Mutating a minibinder against the kinase RsbW

The target is the serine/threonine-protein kinase RsbW from Clostridia.

Target sequence: MNSNTVDLHIPGGESMRLVARLATVGYIASAGLTLDEAEDMKIAVAEALGAVGGERLHVQFSTADGAVEIAVVGDGKGRPREEVESEIARYVLRSLADEVEIEENGAGQIGSIRMKKRLSGGA

Starting binder: SEEERREMLIYFYRILKKLEELAESTNDEEAKARIKRILKEAVAAFLAGDEEALLRIGEAIFSSS

Modelled complex:
């Protein structure tokens, strides 16, 4: 049983996004990422939490097969975002994570982001 | 305020576009690593609302050729 999976279900407000960022720091501290890899993922998750719209968010942290995966999933009930915000998210996330999956919802918002960072050495 | 956040957002976007341009213009791995470090600094400053830091970063990269 993999005990390294954590799920957060939070309101989408700024203060609760801060809680998710702190949870990210705590989760990453127990993962096998190098210092540089951990810094990359902390920044990527902070950007993803800002980019995904919704009144409620689901954030999942997991570690499997030599990689840390973090997903931010919205409920589709956020405000429409400007195209510039979406372009920022795409560039930043693809620059900091090894794999990025970004899904847009039917309202033209980023509905979910999934990010993966591979552990160096596969420990 | 929303207007201040929007102004910072637009300036941050300009920084990111310049960094993208610089990264695309080189095959030098050390230059790309430096650009990534600047990117991380800019994201951190933006998320912290540190306008002074963003202005300093922009001044440094917009003045380069």
């Amino acid at each position: 049983m993999n005990s390294n999976t954590v799920d957060l279900h939070i309101p989408g407000g700024e203060s609760m996004r801060l809680v998710a960022r702190l949870a990210t720091v705590g989760y990453i501290a127990s993962a096998g990422l190098t210092l540089d890899e951990a810094e990359d993922m902390k920044i990527a998750v902070a950007e993803a939490l800002g980019a995904v719209g919704g009144e409620r968010l689901h954030v999942q942290f997991s570690t499997a097969d030599g990689a840390v995966e973090i997903a931010v999933v919205g409920d589709g009930k956020g405000r429409p975002r400007e195209e510039v915000e979406s372009e920022i998210a795409r560039y930043v996330l693809r620059s900091l994570a090894d794999e990025v999956e970004i899904e847009e919802n039917g309202a033209g918002q980023i509905g979910s982001i999934r990010m993966k960072k591979r552990l160096s050495g596969g420990a | 305020s929303e207007e201040e956040r929007r102004e910072m957002l637009i300036y941050f976007y300009r920084i990111l576009k310049k960094l993208e341009e610089l990264a695309e213009s080189t095959n030098d791995e050390e230059a790309k690593a430096r650009i990534k470090r600047i990117l991380k600094e800019a994201v951190a400053a933006f998320l912290a609302g540190d306008e002074e830091a963003l202005l300093r970063i922009g001044e440094a990269i917009f003045s380069s050729s």

All structures here are modeled, so every effect on binding is a prediction rather than a measurement.

1. Leu39 to Asn, in the binder's second helix, gives a large predicted loss. The leucine rests against the target's Tyr91, and with asparagine the model finds no reliable placement for the binder. A shorter, polar side chain is probably a poor substitute beside that ring, and asparagine is also a weak helix former. The starting binder remains the working design.

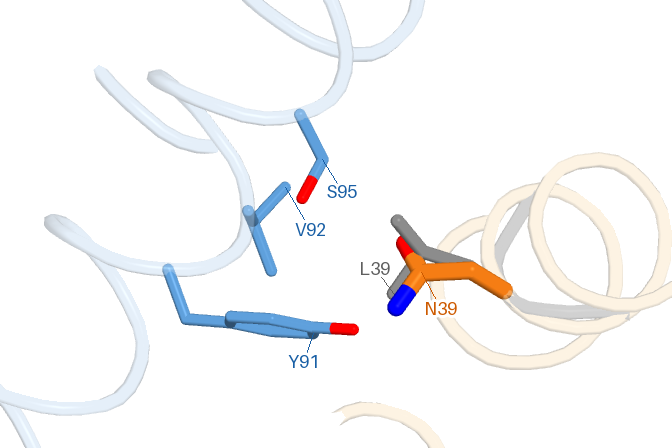
Leu39 to Asn, overlaid on the earlier pose near Tyr91, Val92 and Ser95, with the old side chain gray, the new one orange and target residues blue. Dashes in these pictures mark polar contacts in a single prediction; a bond that most other predictions lack is treated as absent in the text.

2. Arg5 to Leu, in the binder's first helix, is disfavored by the calculation. Neither side chain keeps a steady hold on the target, so the contacts do not explain the result. Arg5 stays.

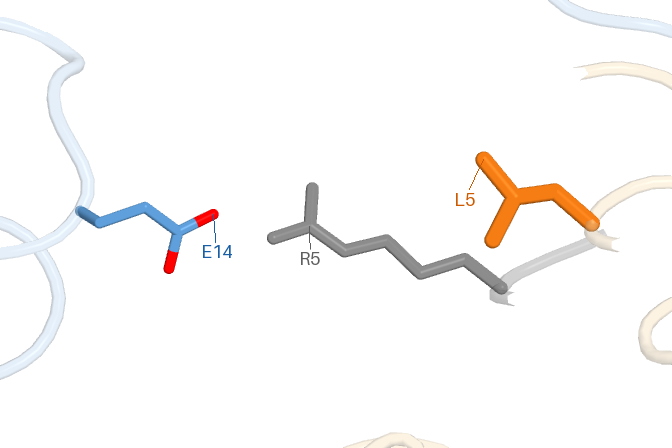
Arg5 to Leu, shown with the target's Glu14.

3. Val43 to Ala, in the second helix, ranks better. Valine lies against the target's Ile43 and Val92, whereas alanine only grazes the target's Ile43 and Glu47. Binder residues Lys36 and Leu39 now reach the target's Leu96, and Arg5 forms a salt bridge with the target's Glu85, although Tyr13 loses its hydrogen bond to the target's Glu87. The smaller, helix-friendly residue may let the binder settle more comfortably. This becomes the working design.

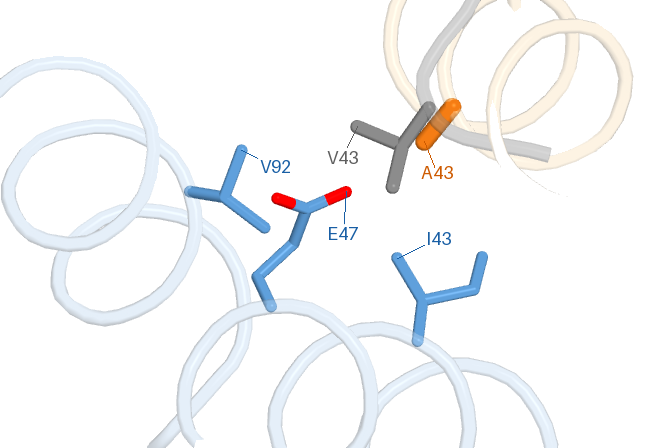
Val43 to Ala, with the target's Ile43, Glu47 and Val92.

4. Leu39 to Ile is expected to make a much weaker binder. Leucine touches the target's Tyr91 and Leu96, and isoleucine trades these for Ser95. The binder's Tyr13 regains its hydrogen bond, but Lys40 loses a salt bridge to the target's Glu39. Since the two isomers are similarly hydrophobic, shape is the likely issue: isoleucine branches right next to the backbone. Leucine is retained.

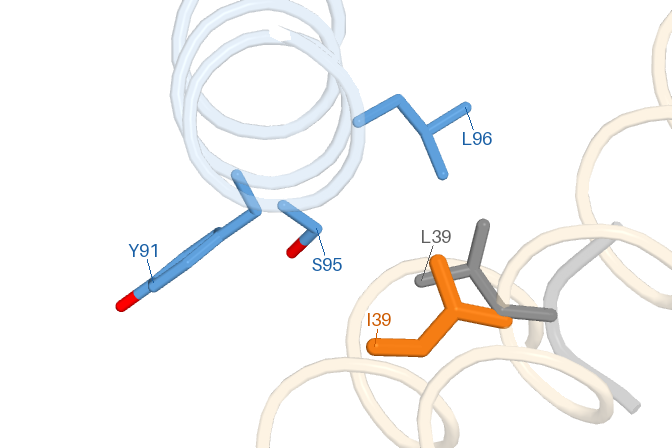
Leu39 to Ile beside the target's Tyr91, Ser95 and Leu96.

5. Leu39 to Thr ranks far worse. In place of leucine's contacts with the target's Tyr91 and Leu96, there is no dependable binding arrangement at all. Threonine branches like isoleucine and is shorter and more polar, which probably makes it ill suited to this hydrophobic spot. The working design is unchanged.

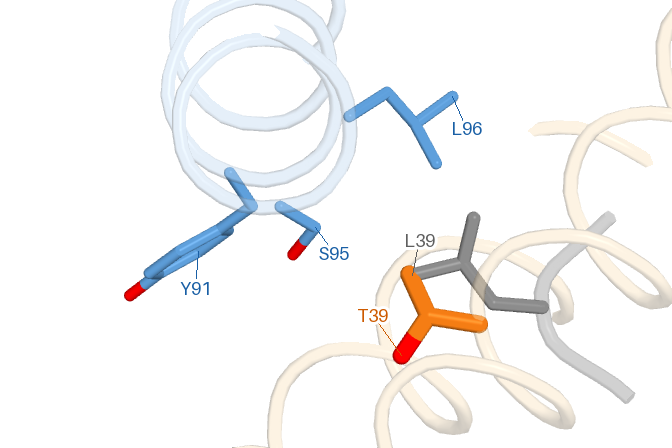
Leu39 to Thr, with target residues Tyr91, Ser95 and Leu96.

6. Leu16 to Lys together with Leu39 to Tyr is strongly disfavored by the calculation. Leu16, in the first helix, covers the target's Ile88, Tyr91 and Val92, while Leu39 meets Tyr91 and Leu96. The variant has no well-defined docking position. Either a charge on this hydrophobic patch or a bulky ring at 39 could be responsible, and both mutations are dropped.

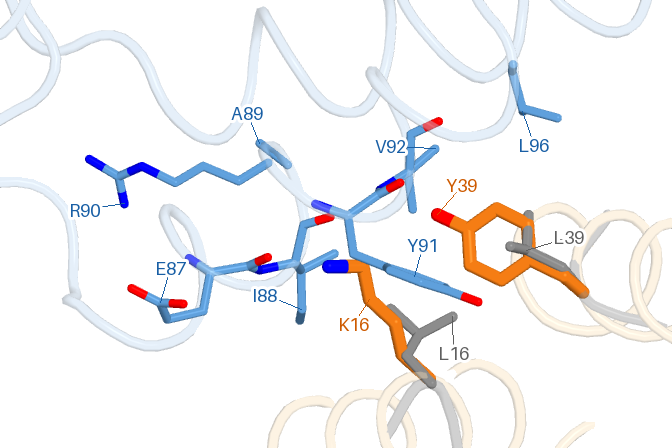
Leu16 to Lys and Leu39 to Tyr, overlaid on the earlier pose along target residues Glu87 to Val92 and Leu96.

7. Tyr13 to Leu, in the first helix, is a predicted gain. Leucine keeps the tyrosine's contacts with the target's Val84, Glu87 and Ile88 and adds Tyr91. The binder's Lys17 also comes to lie against Tyr91, while Leu39 moves off it. A compact aliphatic side chain seems to fit this stretch of target helix better than a ring. Leu13 joins the working design.

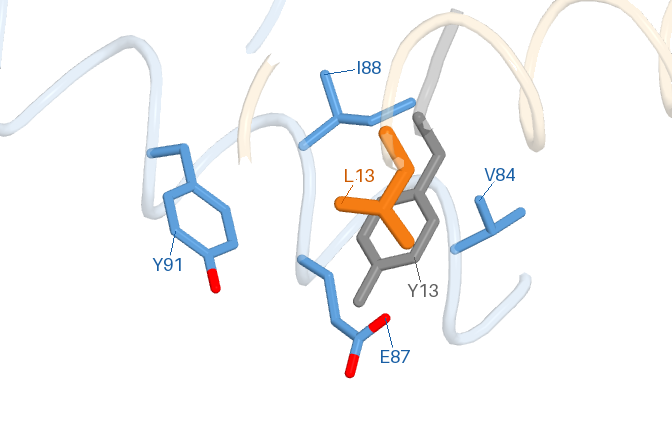
Tyr13 to Leu against the target's Val84, Glu87, Ile88 and Tyr91.

8. Lys36 to Met with Phe46 to Met, both in the second helix, is predicted to destabilize the complex greatly. Lys36 forms a salt bridge with the target's Asp40 and touches Leu96, though it sits near the like-charged Lys117. Phe46 only brushes the target's Glu47. With the methionines, the binder cannot be placed with any certainty. Losing the salt bridge is a plausible cause, but the effects cannot be separated. Neither mutation is kept.

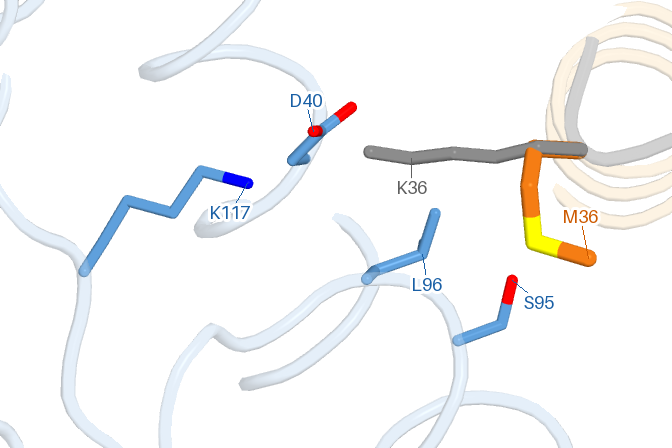
Lys36 to Met, overlaid on the earlier pose near the target's Asp40, Ser95, Leu96 and Lys117.

9. Leu13 to Phe combined with Arg37 to Leu produces a large predicted loss. Phenylalanine still meets the target's Val84, Glu87 and Ile88 but gives up Tyr91. Position 37, in the second helix, has no lasting target contact with either residue. The lost contact may contribute, though this variant cannot apportion the blame. The working design stands.

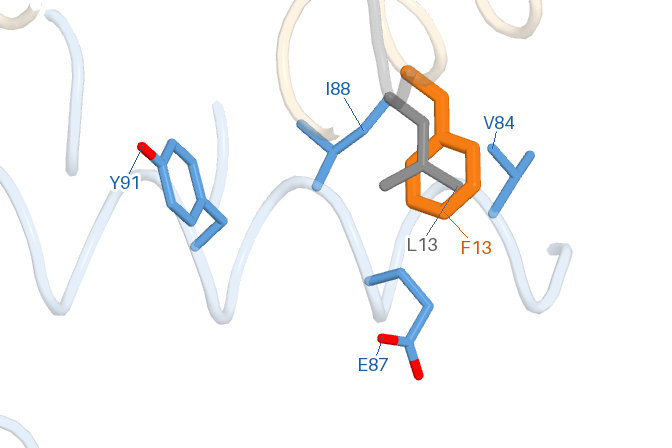
Leu13 to Phe, with the target's Val84, Glu87, Ile88 and Tyr91.

10. Leu39 to Val ranks worse. Leucine now lies against the target's Ser95 and Leu96, and valine touches Tyr91 instead. The binder's Lys17 gains a salt bridge with the target's Glu87, but Lys36 loses both Asp40 and Leu96 on the target. As with isoleucine and threonine, branching near the backbone probably seats this helix less well. Leu39 stays.

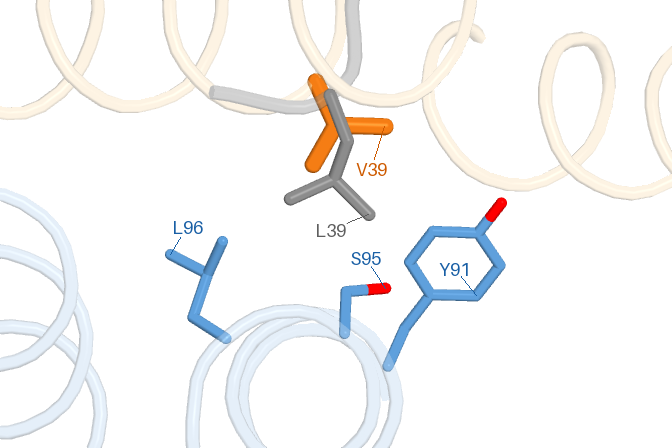
Leu39 to Val near the target's Tyr91, Ser95 and Leu96.

11. Glu2 to Tyr, at the start of the first helix, is expected to give a far weaker binder. Neither residue contacts the target consistently, but the binder's Arg6 loses its salt bridge to the target's Glu82. Glutamate often stabilizes a helix's N-terminal end, so the effect may be indirect; the contacts alone hardly explain its size. Glu2 is retained.

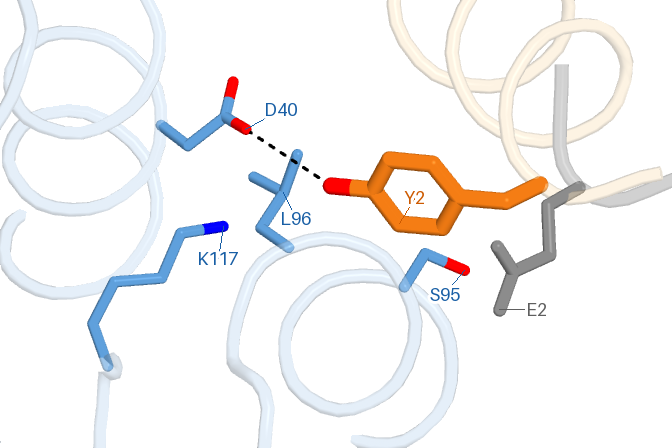
Glu2 to Tyr, with the earlier binder overlaid on the new pose and the target's Asp40, Ser95, Leu96 and Lys117 drawn.

12. Leu9 to Asp, in the first helix, is favored by the calculation. Leucine touches the target's Val84, Glu85 and Ile88. Aspartate keeps Val84 and Ile88 but puts a negative charge near Glu85, which also loses its salt bridge with the binder's Arg5. In exchange, the binder's Phe12 reaches the target's Val92 and Lys17 pairs with the target's Glu87. The local chemistry looks unhelpful, so the benefit may come from a shift in how the helix sits. Asp9 is carried forward.

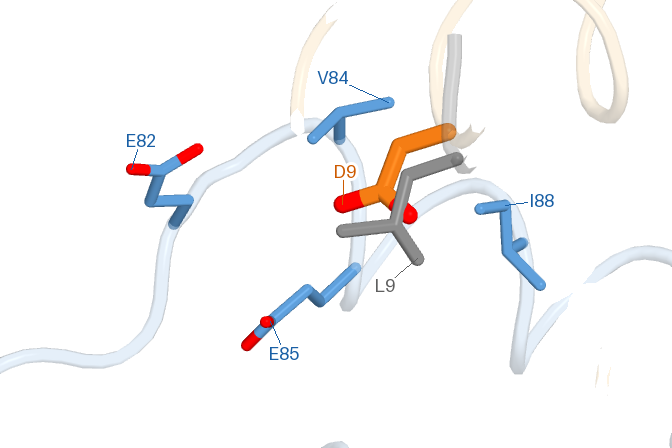
Leu9 to Asp among the target's Glu82, Val84, Glu85 and Ile88.

13. Phe12 to Leu plus Glu20 to Tyr, both in the first helix, is a predicted loss. At 12, leucine holds the target's Ile88 but no longer reaches Val92. At 20, tyrosine keeps the contact with the target's Tyr91 and adds Arg94. The binder's Phe46 also slips off the target's Glu47. Thinner hydrophobic coverage at 12 could explain the result, but neither mutation is isolated, and both are discarded.

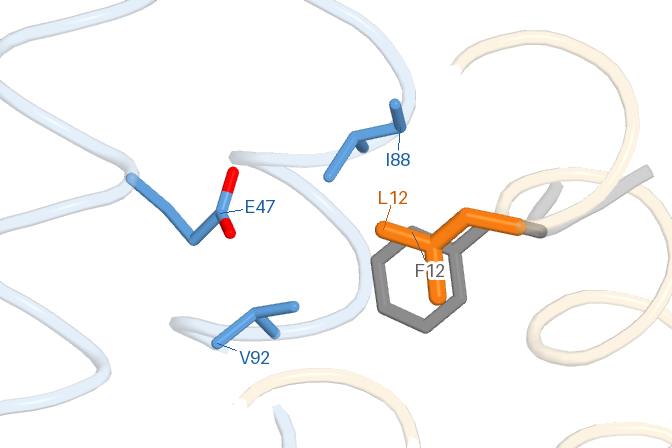
Phe12 to Leu, with the target's Glu47, Ile88 and Val92.

14. Ala44 to Leu with Phe46 to Asn, both in the second helix, is predicted to stabilize the complex. Alanine has no steady target contact, whereas leucine reaches the target's Ile43. Phe46 touches the target's Glu47 and Ile88, and asparagine gives these up. The new hydrophobic contact may outweigh those lost, or removing the ring may itself help, so the credit belongs to the pair. Both enter the working design.

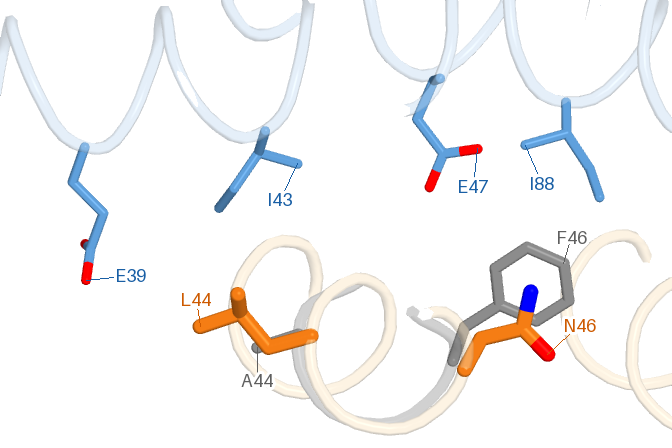
Ala44 to Leu and Phe46 to Asn, with the target's Glu39, Ile43, Glu47 and Ile88.

15. Leu16 to Phe is expected to be a weaker binder. The ring keeps the target's Tyr91 and Val92 but loses Ile88. The binder's Glu20 also comes away from Tyr91, and Lys36 and Leu39 both leave the target's Leu96. That pattern suggests a side chain too bulky for the site, disturbing both helices. Leu16 stays.

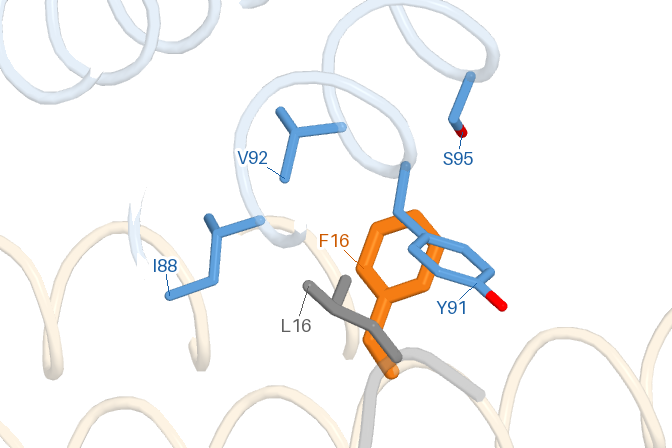
Leu16 to Phe beside the target's Ile88, Tyr91, Val92 and Ser95.

16. Glu20 to Thr ranks about the same. Glutamate lies against the target's Tyr91 and forms a salt bridge with Arg94, while threonine keeps only the Tyr91 contact. The salt bridge apparently adds little, perhaps because water competes for it. The working design keeps Glu20.

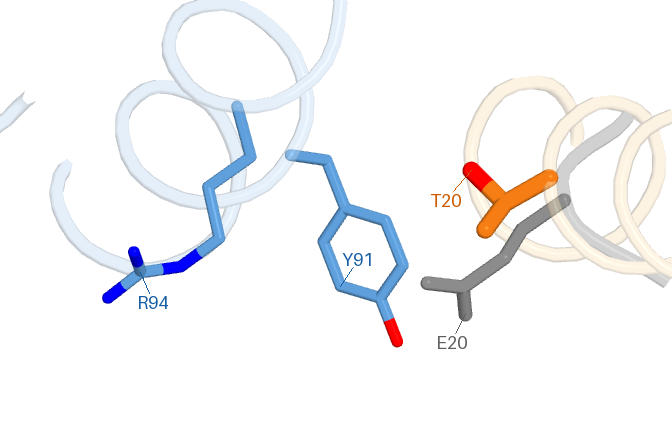
Glu20 to Thr, with the target's Tyr91 and Arg94.

17. Leu13 to Phe, this time alone, is disfavored by the calculation. Both residues touch the target's Val84, Glu87, Ile88 and Tyr91, and the binder's Glu20 even gains a hydrogen bond to Tyr91. The contacts do not explain the loss, but leucine has now outranked both tyrosine and phenylalanine, which suggests that rings fit less well here. Leu13 remains.

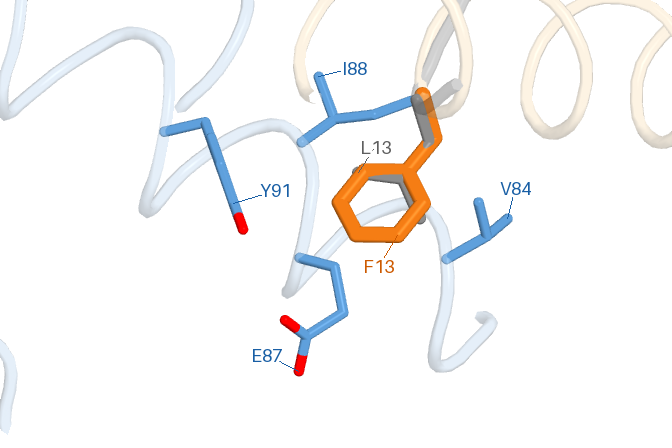
Leu13 to Phe as a single mutation, against the target's Val84, Glu87, Ile88 and Tyr91.

18. Glu20 to His leaves predicted binding essentially unchanged. Like threonine, histidine stays against the target's Tyr91 and gives up the salt bridge to Arg94, again suggesting that this charge pair is dispensable. Glu20 is kept.

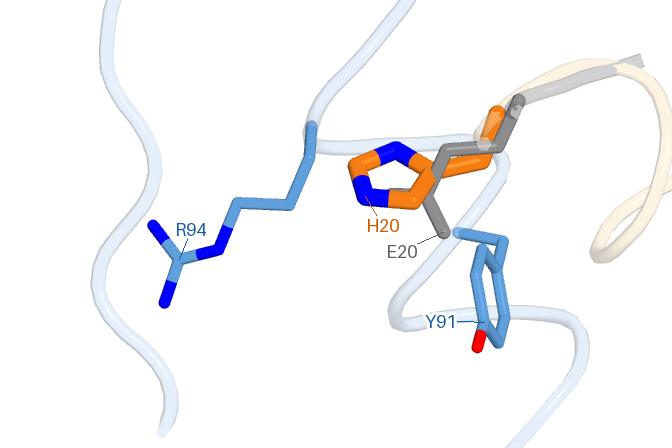
Glu20 to His, with the target's Tyr91 and Arg94.

The best design overall is variant 14, which carries Leu9 to Asp, Tyr13 to Leu, Val43 to Ala, Ala44 to Leu and Phe46 to Asn. It ranks far better than the starting binder, and its modeled interface is well defined.

Final binder: SEEERREMDIYFLRILKKLEELAESTNDEEAKARIKRILKEAALANLAGDEEALLRIGEAIFSSS

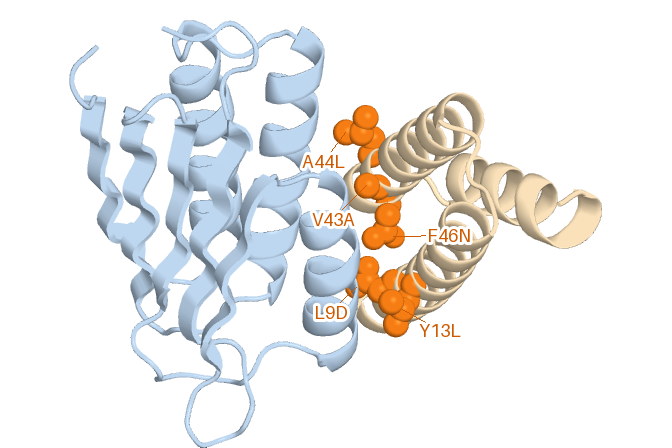
The final complex, with the target pale blue, the binder pale orange and the side chains that differ from the start as orange spheres.

Against this target, the predictions favor well-fitted hydrophobic side chains along the helix bearing Val84, Ile88, Tyr91, Val92 and Leu96. Binder residues Phe12, Leu13, Leu16 and Leu39 cover that surface, with Lys17 alongside the target's Tyr91. Leucine is preferred at 13, 16 and 39. At binder position 43, alanine is favored over valine, and Leu44 is favored in combination with Asn46. Leu44 and Leu47 extend the coverage to the target's Ile43 and Ala46.

Positive side chains complement the target's acidic residues in the models. The binder's Arg6 pairs with Glu82, Lys36 with Asp40, and Lys40 with Asp36, Glu39 and Asp40, although none is tested by mutating it alone. Charge matching is not the whole story: the calculation prefers aspartate to leucine at binder position 9 despite the target's nearby Glu85, and it accepts glutamate, threonine or histidine at 20.

The predictions argue against aromatic rings at binder positions 13 and 16, and against asparagine or side chains that branch next to the backbone at 39. They also argue against assuming that positions without steady target contacts are free to change, since hydrophobic replacements for the binder's Glu2 and Arg5 both rank worse.